Scientist: The target is a cupin domain-containing protein from Gluconobacter japonicus.

Target sequence: MSLRYGIFTLLFAPGLAAAQVVHPEHVPAMYPAPGSTLQEFVGIGSVLLSTHQSIALFTLAPGTAYPESYNKASEEIYLIHSGKGMVWLGDDKSSVQAGDIVRISPRLRHHIAAAEDSSLTFYAISAPPFTANDYVQTQRH

Starting minibinder: GLEEVQKAIQRFGKAIAEVIPKNPNKDELRKILEDMKKVVEEGKKEVEKMEPDSEEAEKLKEALEYLELMYKGVSEYTSELPNS

Co-folded model of the target and the binder:
Amino acid sequence: MSLRYGIFTLLFAPGLAAAQVVHPEHVPAMYPAPGSTLQEFVGIGSVLLSTHQSIALFTLAPGTAYPESYNKASEEIYLIHSGKGMVWLGDDKSSVQAGDIVRISPRLRHHIAAAEDSSLTFYAISAPPFTANDYVQTQRH
Amino acid sequence: GLEEVQKAIQRFGKAIAEVIPKNPNKDELRKILEDMKKVVEEGKKEVEKMEPDSEEAEKLKEALEYLELMYKGVSEYTSELPNS
């Protein structure tokens, strides 16, 4: 018995796990704040659904600071892909550059900014996944 | 067309993000799945009427493939839920 129906193959292809690759250039950019772009790859409501973690890619234009926030429950990791900038973890600040890894504890106020002369691109990984109810934007002190 | 599929992708992403955190039953997710499947099926019929290999057809195919990835994830998640 041979299966000749293309639609059947597309939705229930053998090797289900192998069908879950997304190419970043096909993921629409979002603009959550001035000078910033966001692409959501993994998480709740993302192209690759996960209830275990979320993964998004942020790009900040030179001189752009992203708003301060904290997550109620999720731990967040920034994996710096390219460029350079500054991160604030509570009141402590540190420079960041490509290859650096930042860990952000639940409930820790944080924000990140690109250097004046460089963009900054980083993955944001959250576990549990990002949700709007977990996210709290704060004012800078 | 492409614009309609892109708008549907945004609607489904928002609906999934609102529903899943509220611990939905299978029927709630099946309704979303049925709507997603309808958009995919209608889009594929539209592609069949377009010039093969045209820029418009290729972009619509890409958008439909994106939606199929979303569908697959929600379908898998739904199958793992207990019955309502």

Colleague: Every structure and effect on binding we discuss is computed, not measured.

Scientist: What does G73S do? This glycine in the binder's helix 3 only grazes target L49.

Colleague: Predicted affinity holds about level, so the start remains the baseline. S73 hydrogen-bonds to target Q20 and the L49 backbone and meets L48. The binder shifts, however, losing contacts at target I44 and H26, which may cancel the gain.

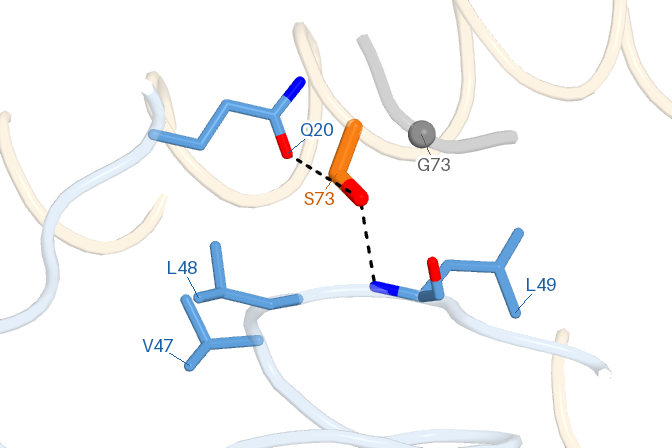
G73S beside target Q20, V47, L48 and L49, with the old side chain gray, the new one orange and target residues blue. Throughout, dashed lines are the polar contacts of just the one model drawn; some don't hold up in repeat predictions, and the text doesn't count them.

Scientist: And I20S, in helix 1? The isoleucine lies against target I44 and L49.

Colleague: Predicted affinity falls sharply, and the binder cannot be placed reliably. Serine is probably too small and polar to cover that hydrophobic pair.

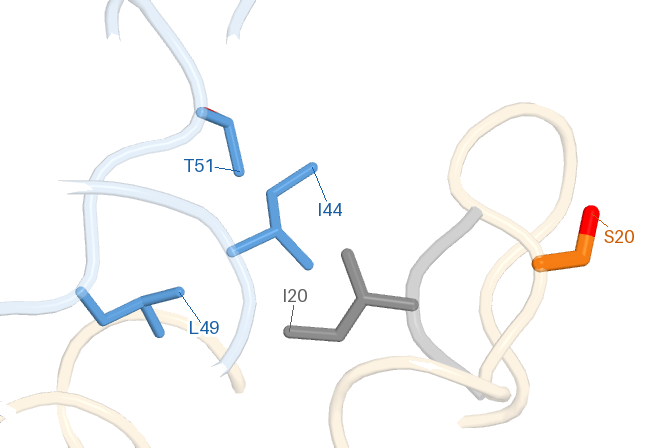
I20S laid onto the earlier pose, near target I44, L49 and T51.

Scientist: What about E62Y/G73S? Binder E62, in helix 3, rests on target H26, while G73 skims target L49.

Colleague: The pair is predicted to be harmless but no help. Y62 stays against H26, and S73 repeats its hydrogen bonds in a shifted pose. Tyrosine adds no evident benefit in this setting.

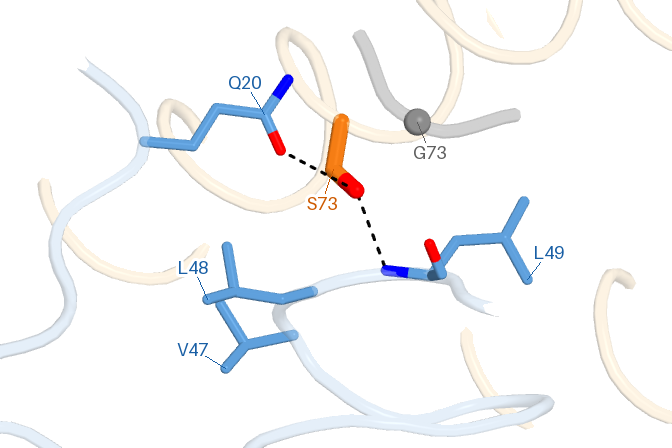
G73S with target Q20, V47, L48 and L49.

Scientist: Y77V changes a helix 3 tyrosine that spans target L49 and T51. What follows?

Colleague: The modelled interface deteriorates. Valine keeps L49 but loses T51 as the binder moves, suggesting that the ring's reach matters.

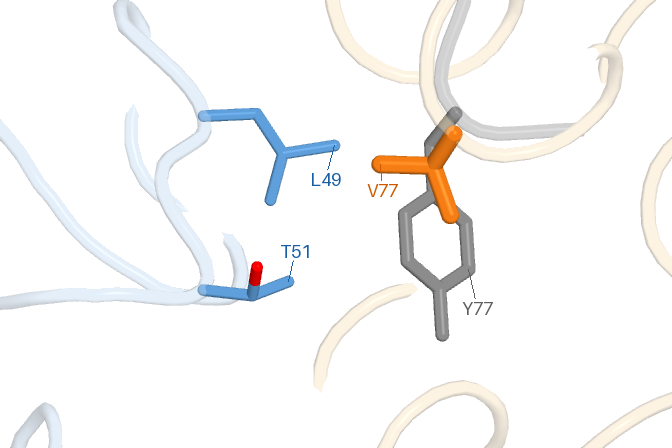
Y77V with target L49 and T51.

Scientist: How does E62Y/Y66S fare? Binder E62 meets target H26, and Y66, a turn along, covers target V27, P28 and V47.

Colleague: Predicted affinity rises greatly, and this becomes the baseline. Y62 lies against H26, while S66 keeps only V47. The binder resettles, bringing its Q6 and I9 onto target P28 and its Q10 onto target M30. Removing bulk at 66 plausibly lets helix 1 approach, though this design cannot divide the credit between the changes.

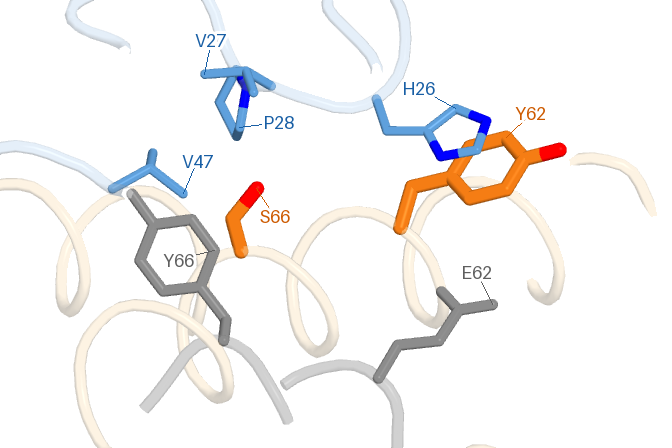
E62Y/Y66S with target H26, V27, P28 and V47.

Scientist: From there, what of Y62E/G73S? The tyrosine contacts target H26, and the glycine brushes target L49.

Colleague: That is predicted to be harmful. E62 still meets H26 and S73 bonds to the L49 backbone, but binder S66 trades target V47 for the H26 backbone. Since G73S was neutral earlier, losing the aromatic ring is the likelier cause.

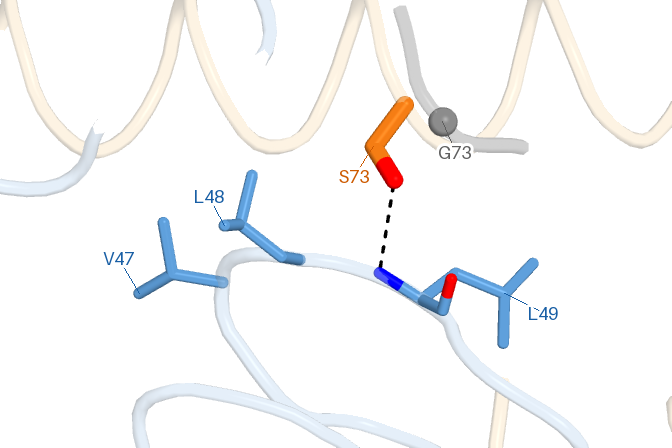
G73S with target V47, L48 and L49.

Scientist: Consider Q6F/E65D. Binder Q6 sits on target P28, and E65, in helix 3, both leans on and hydrogen-bonds to target H26.

Colleague: Predicted affinity falls. F6 retains P28, but D65 has no lasting contact. Aspartate may be too short to reach the histidine, although the phenylalanine could also contribute.

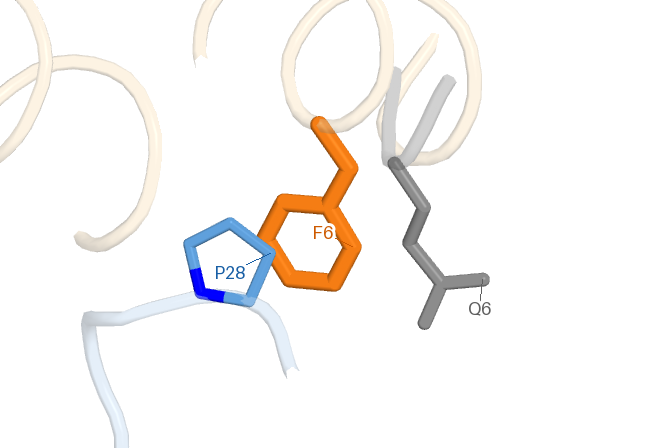
Q6F with target P28.

Scientist: And E65T alone, replacing that same partner of target H26?

Colleague: It is predicted to be harmful. Threonine hardly reaches H26, and a new bond from binder S66 to the H26 backbone does not compensate. Glutamate's length and hydrogen-bonding tip appear to matter.

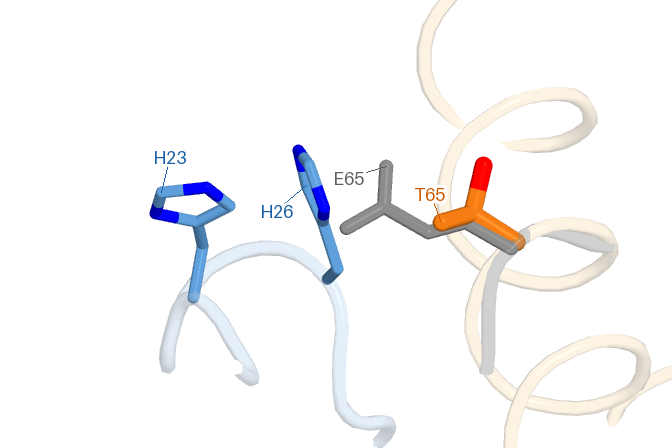
E65T with target H23 and H26.

Scientist: What does A63Y/G73M do? In helix 3, A63 only skims target H26 and P28, as G73 does target L49.

Colleague: The modelled interface deteriorates badly. Y63 reaches P28, while M73 makes only glancing contacts. The binder shifts, breaking the bond from its E65 to target H26 and the backbone bond between its M70 and target V47. Added bulk at either site may unseat the helix.

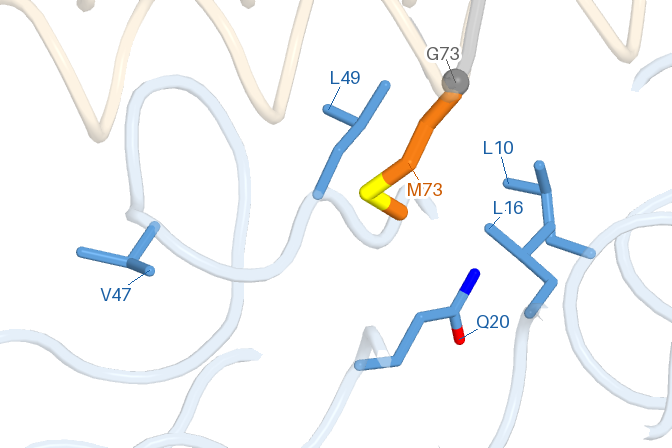
G73M near target Q20, V47 and L49, with the old binder laid onto the new pose.

Scientist: How about Q6N/S66Y? The glutamine touches target P28, and the serine touches target V47.

Colleague: Predicted affinity falls steeply. Y66 again covers target V27, P28 and V47, but binder N6, I9 and Q10 lose their hold on target P28 and M30. That fits a large residue at 66 keeping helix 1 away, though shortening residue 6 may hurt too.

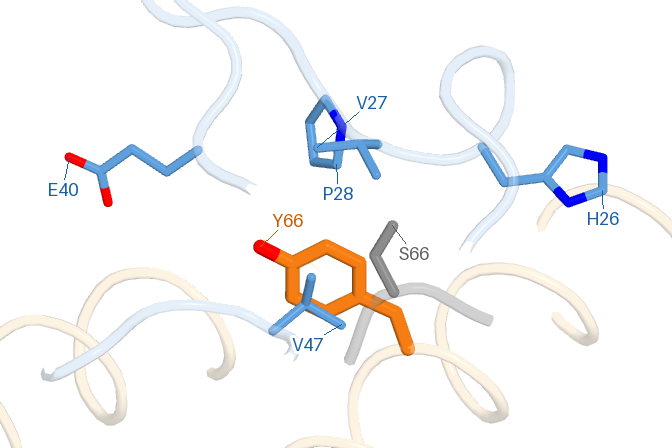
S66Y with target H26, V27, P28, E40 and V47.

Scientist: Take Y62Q/M70F. Binder Y62 rests on target H26, while M70, in helix 3, lies against target V47 and shares a backbone hydrogen bond with it.

Colleague: Together they are predicted to be very harmful. Q62 hydrogen-bonds to H26 and F70 spreads over target G45, S46 and V47, but binder S66 and L69 lose V47. The rigid ring may crowd its neighbours, and the missing tyrosine may add to the cost.

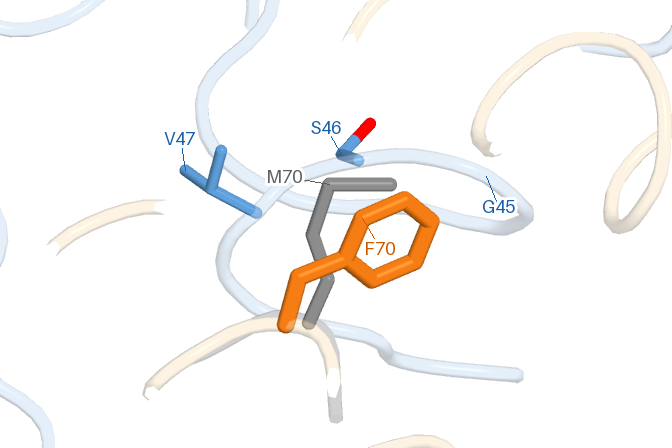
M70F with target G45, S46 and V47.

Scientist: Y62E/E65L changes two residues that contact target H26. What happens?

Colleague: The modelled interface deteriorates. In a shifted pose, E62 hydrogen-bonds to H26, while L65 leaves it and merely brushes target L11 and L16. A glutamate at 62 apparently cannot replace the tyrosine and glutamate together.

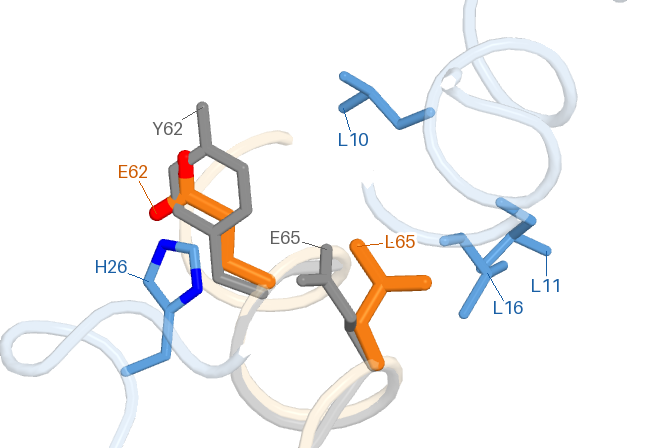
Y62E/E65L near target L10, L11, L16 and H26, with the old binder laid onto the new pose.

Scientist: What about Q6E, where the glutamine lies against target P28?

Colleague: Predicted affinity rises, and Q6E joins E62Y/Y66S in the baseline. E6 touches the same proline, so the contacts do not explain the gain. Glutamate keeps glutamine's length, and its charge might suit the start of a helix, but that is conjecture.

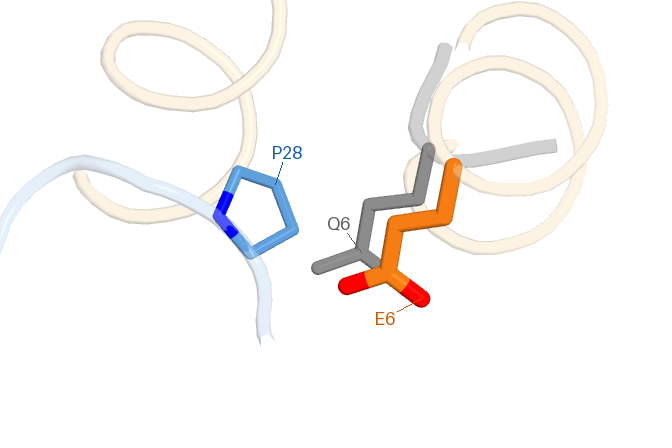
Q6E with target P28.

Scientist: And S66R on that baseline? The serine contacts target V47.

Colleague: This is predicted to be harmful. Arginine bonds to the target's H26 backbone and covers V27, P28 and V47. The binder moves and picks up target F12, but helix 1 loses P28 and M30. The longer side chain seems to gain its contacts at the expense of more useful ones.

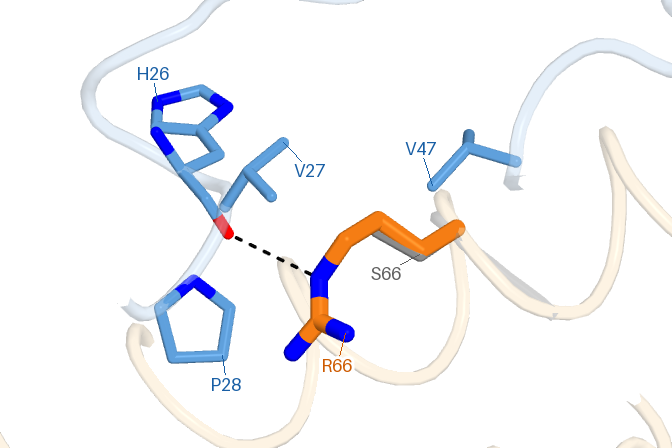
S66R near target H26, V27, P28 and V47, with the old binder laid onto the new pose.

Scientist: What if S66L replaces that serine beside target V47?

Colleague: Predicted affinity falls a long way. Leucine meets target V27 instead and the pose shifts. Binder I9 and Q10 lose target P28 and M30, and binder E65 loses its bond to target H26. Branched bulk may be harder to accommodate here than flexible arginine.

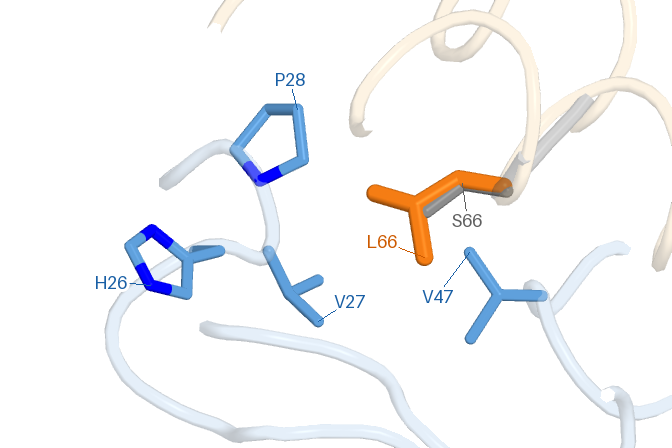
S66L near target H26, V27, P28 and V47, with the old binder laid onto the new pose.

Scientist: How does Y62L turn out, given the tyrosine's contact with target H26?

Colleague: The modelled interface deteriorates severely. Leucine still touches H26, but binder E65 lets go of it. Hydrophobic contact alone seems insufficient, and the flat ring may fit the histidine better while leaving E65 able to reach it.

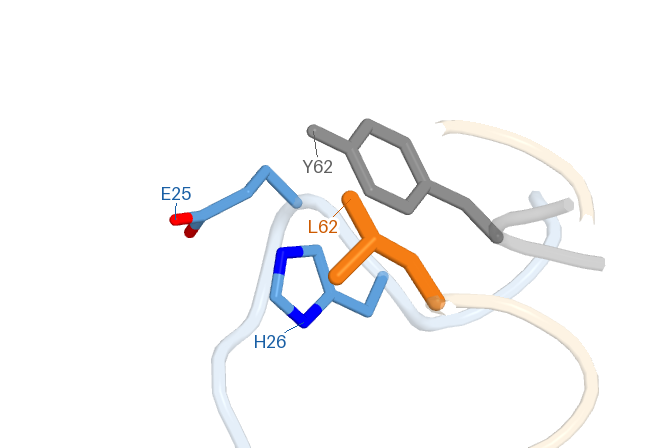
Y62L with target E25 and H26.

Scientist: And S66L/M70S? Both old residues touch target V47, the methionine also through its backbone bond.

Colleague: The combination is predicted to be strongly harmful. L66 lies across target H26, V27 and P28, while S70 scarcely reaches target S46 and V47. The binder shifts, its E65 losing H26 and its L69 losing V47. Leucine is already costly alone, so the share due to M70S is unclear.

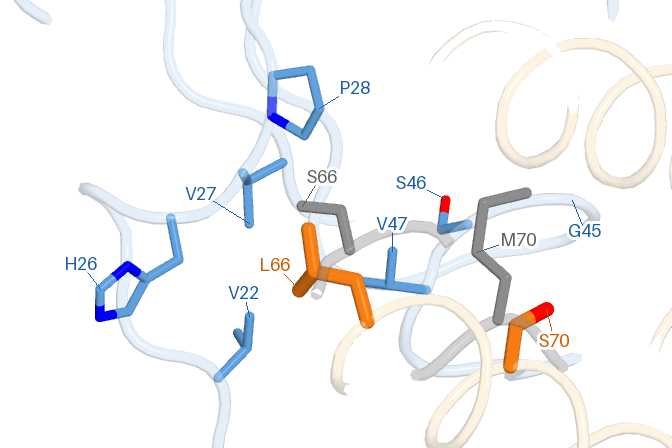
S66L/M70S with target H26, V27, P28, S46 and V47.

Scientist: What of G13S/Y62Q? G13, in helix 1, grazes target G45, and Y62 sits against target H26.

Colleague: Predicted affinity falls. S13 gains a hydrogen bond to the G45 backbone and Q62 keeps H26, while binder L69 exchanges target A19 for Q20. Losing the ring is a plausible cause, but neither change is isolated.

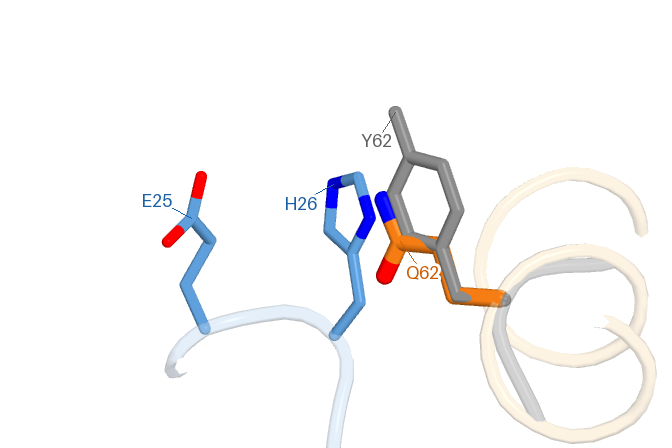
Y62Q near target E25 and H26, with the old binder laid onto the new pose.

Scientist: Which design is best overall?

Colleague: The one carrying Q6E/E62Y/Y66S. Its predicted affinity is far above the start's, and its interface is modelled with confidence.

Its sequence is: GLEEVEKAIQRFGKAIAEVIPKNPNKDELRKILEDMKKVVEEGKKEVEKMEPDSEEAEKLKYALESLELMYKGVSEYTSELPNS

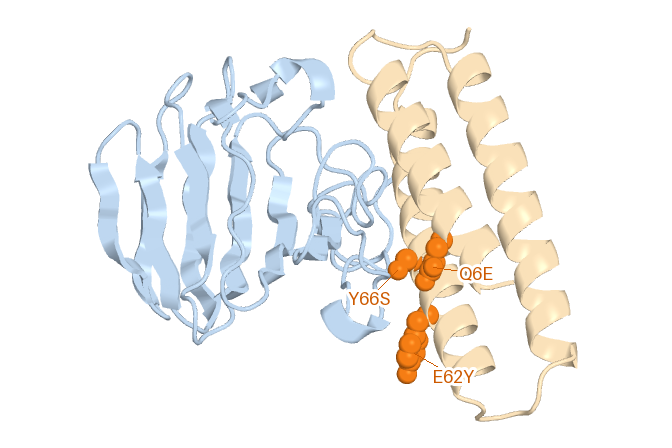
The final complex, with the target pale blue, the binder pale orange and the side chains changed by Q6E/E62Y/Y66S as orange spheres.

Scientist: So what does this target want from a binder?

Colleague: The predictions favor hydrophobic cover for the target loop from I44 to L49. Binder I16, A17, I20 and P21 supply it from helix 1 and the following loop, and L69, M70 and Y77 from helix 3, with M70 also bonding backbone to backbone with target V47. At target H26, they favor an aromatic tyrosine at binder position 62 beside a long, hydrogen-bonding glutamate at 65. They also favor a small serine at 66, which appears to let binder I9, Q10 and residue 6, preferably glutamate, reach target P28 and M30.

They argue against shrinking binder I20 or Y77, replacing Y62 or E65, and putting bulk at 66. Enlarging 63 and 73 together or replacing M70 also looks unfavorable, though that evidence comes only from paired changes. Extra contacts at one position often bring no predicted gain when others are lost, so the favored side chains are those that let both helices sit against the target at once.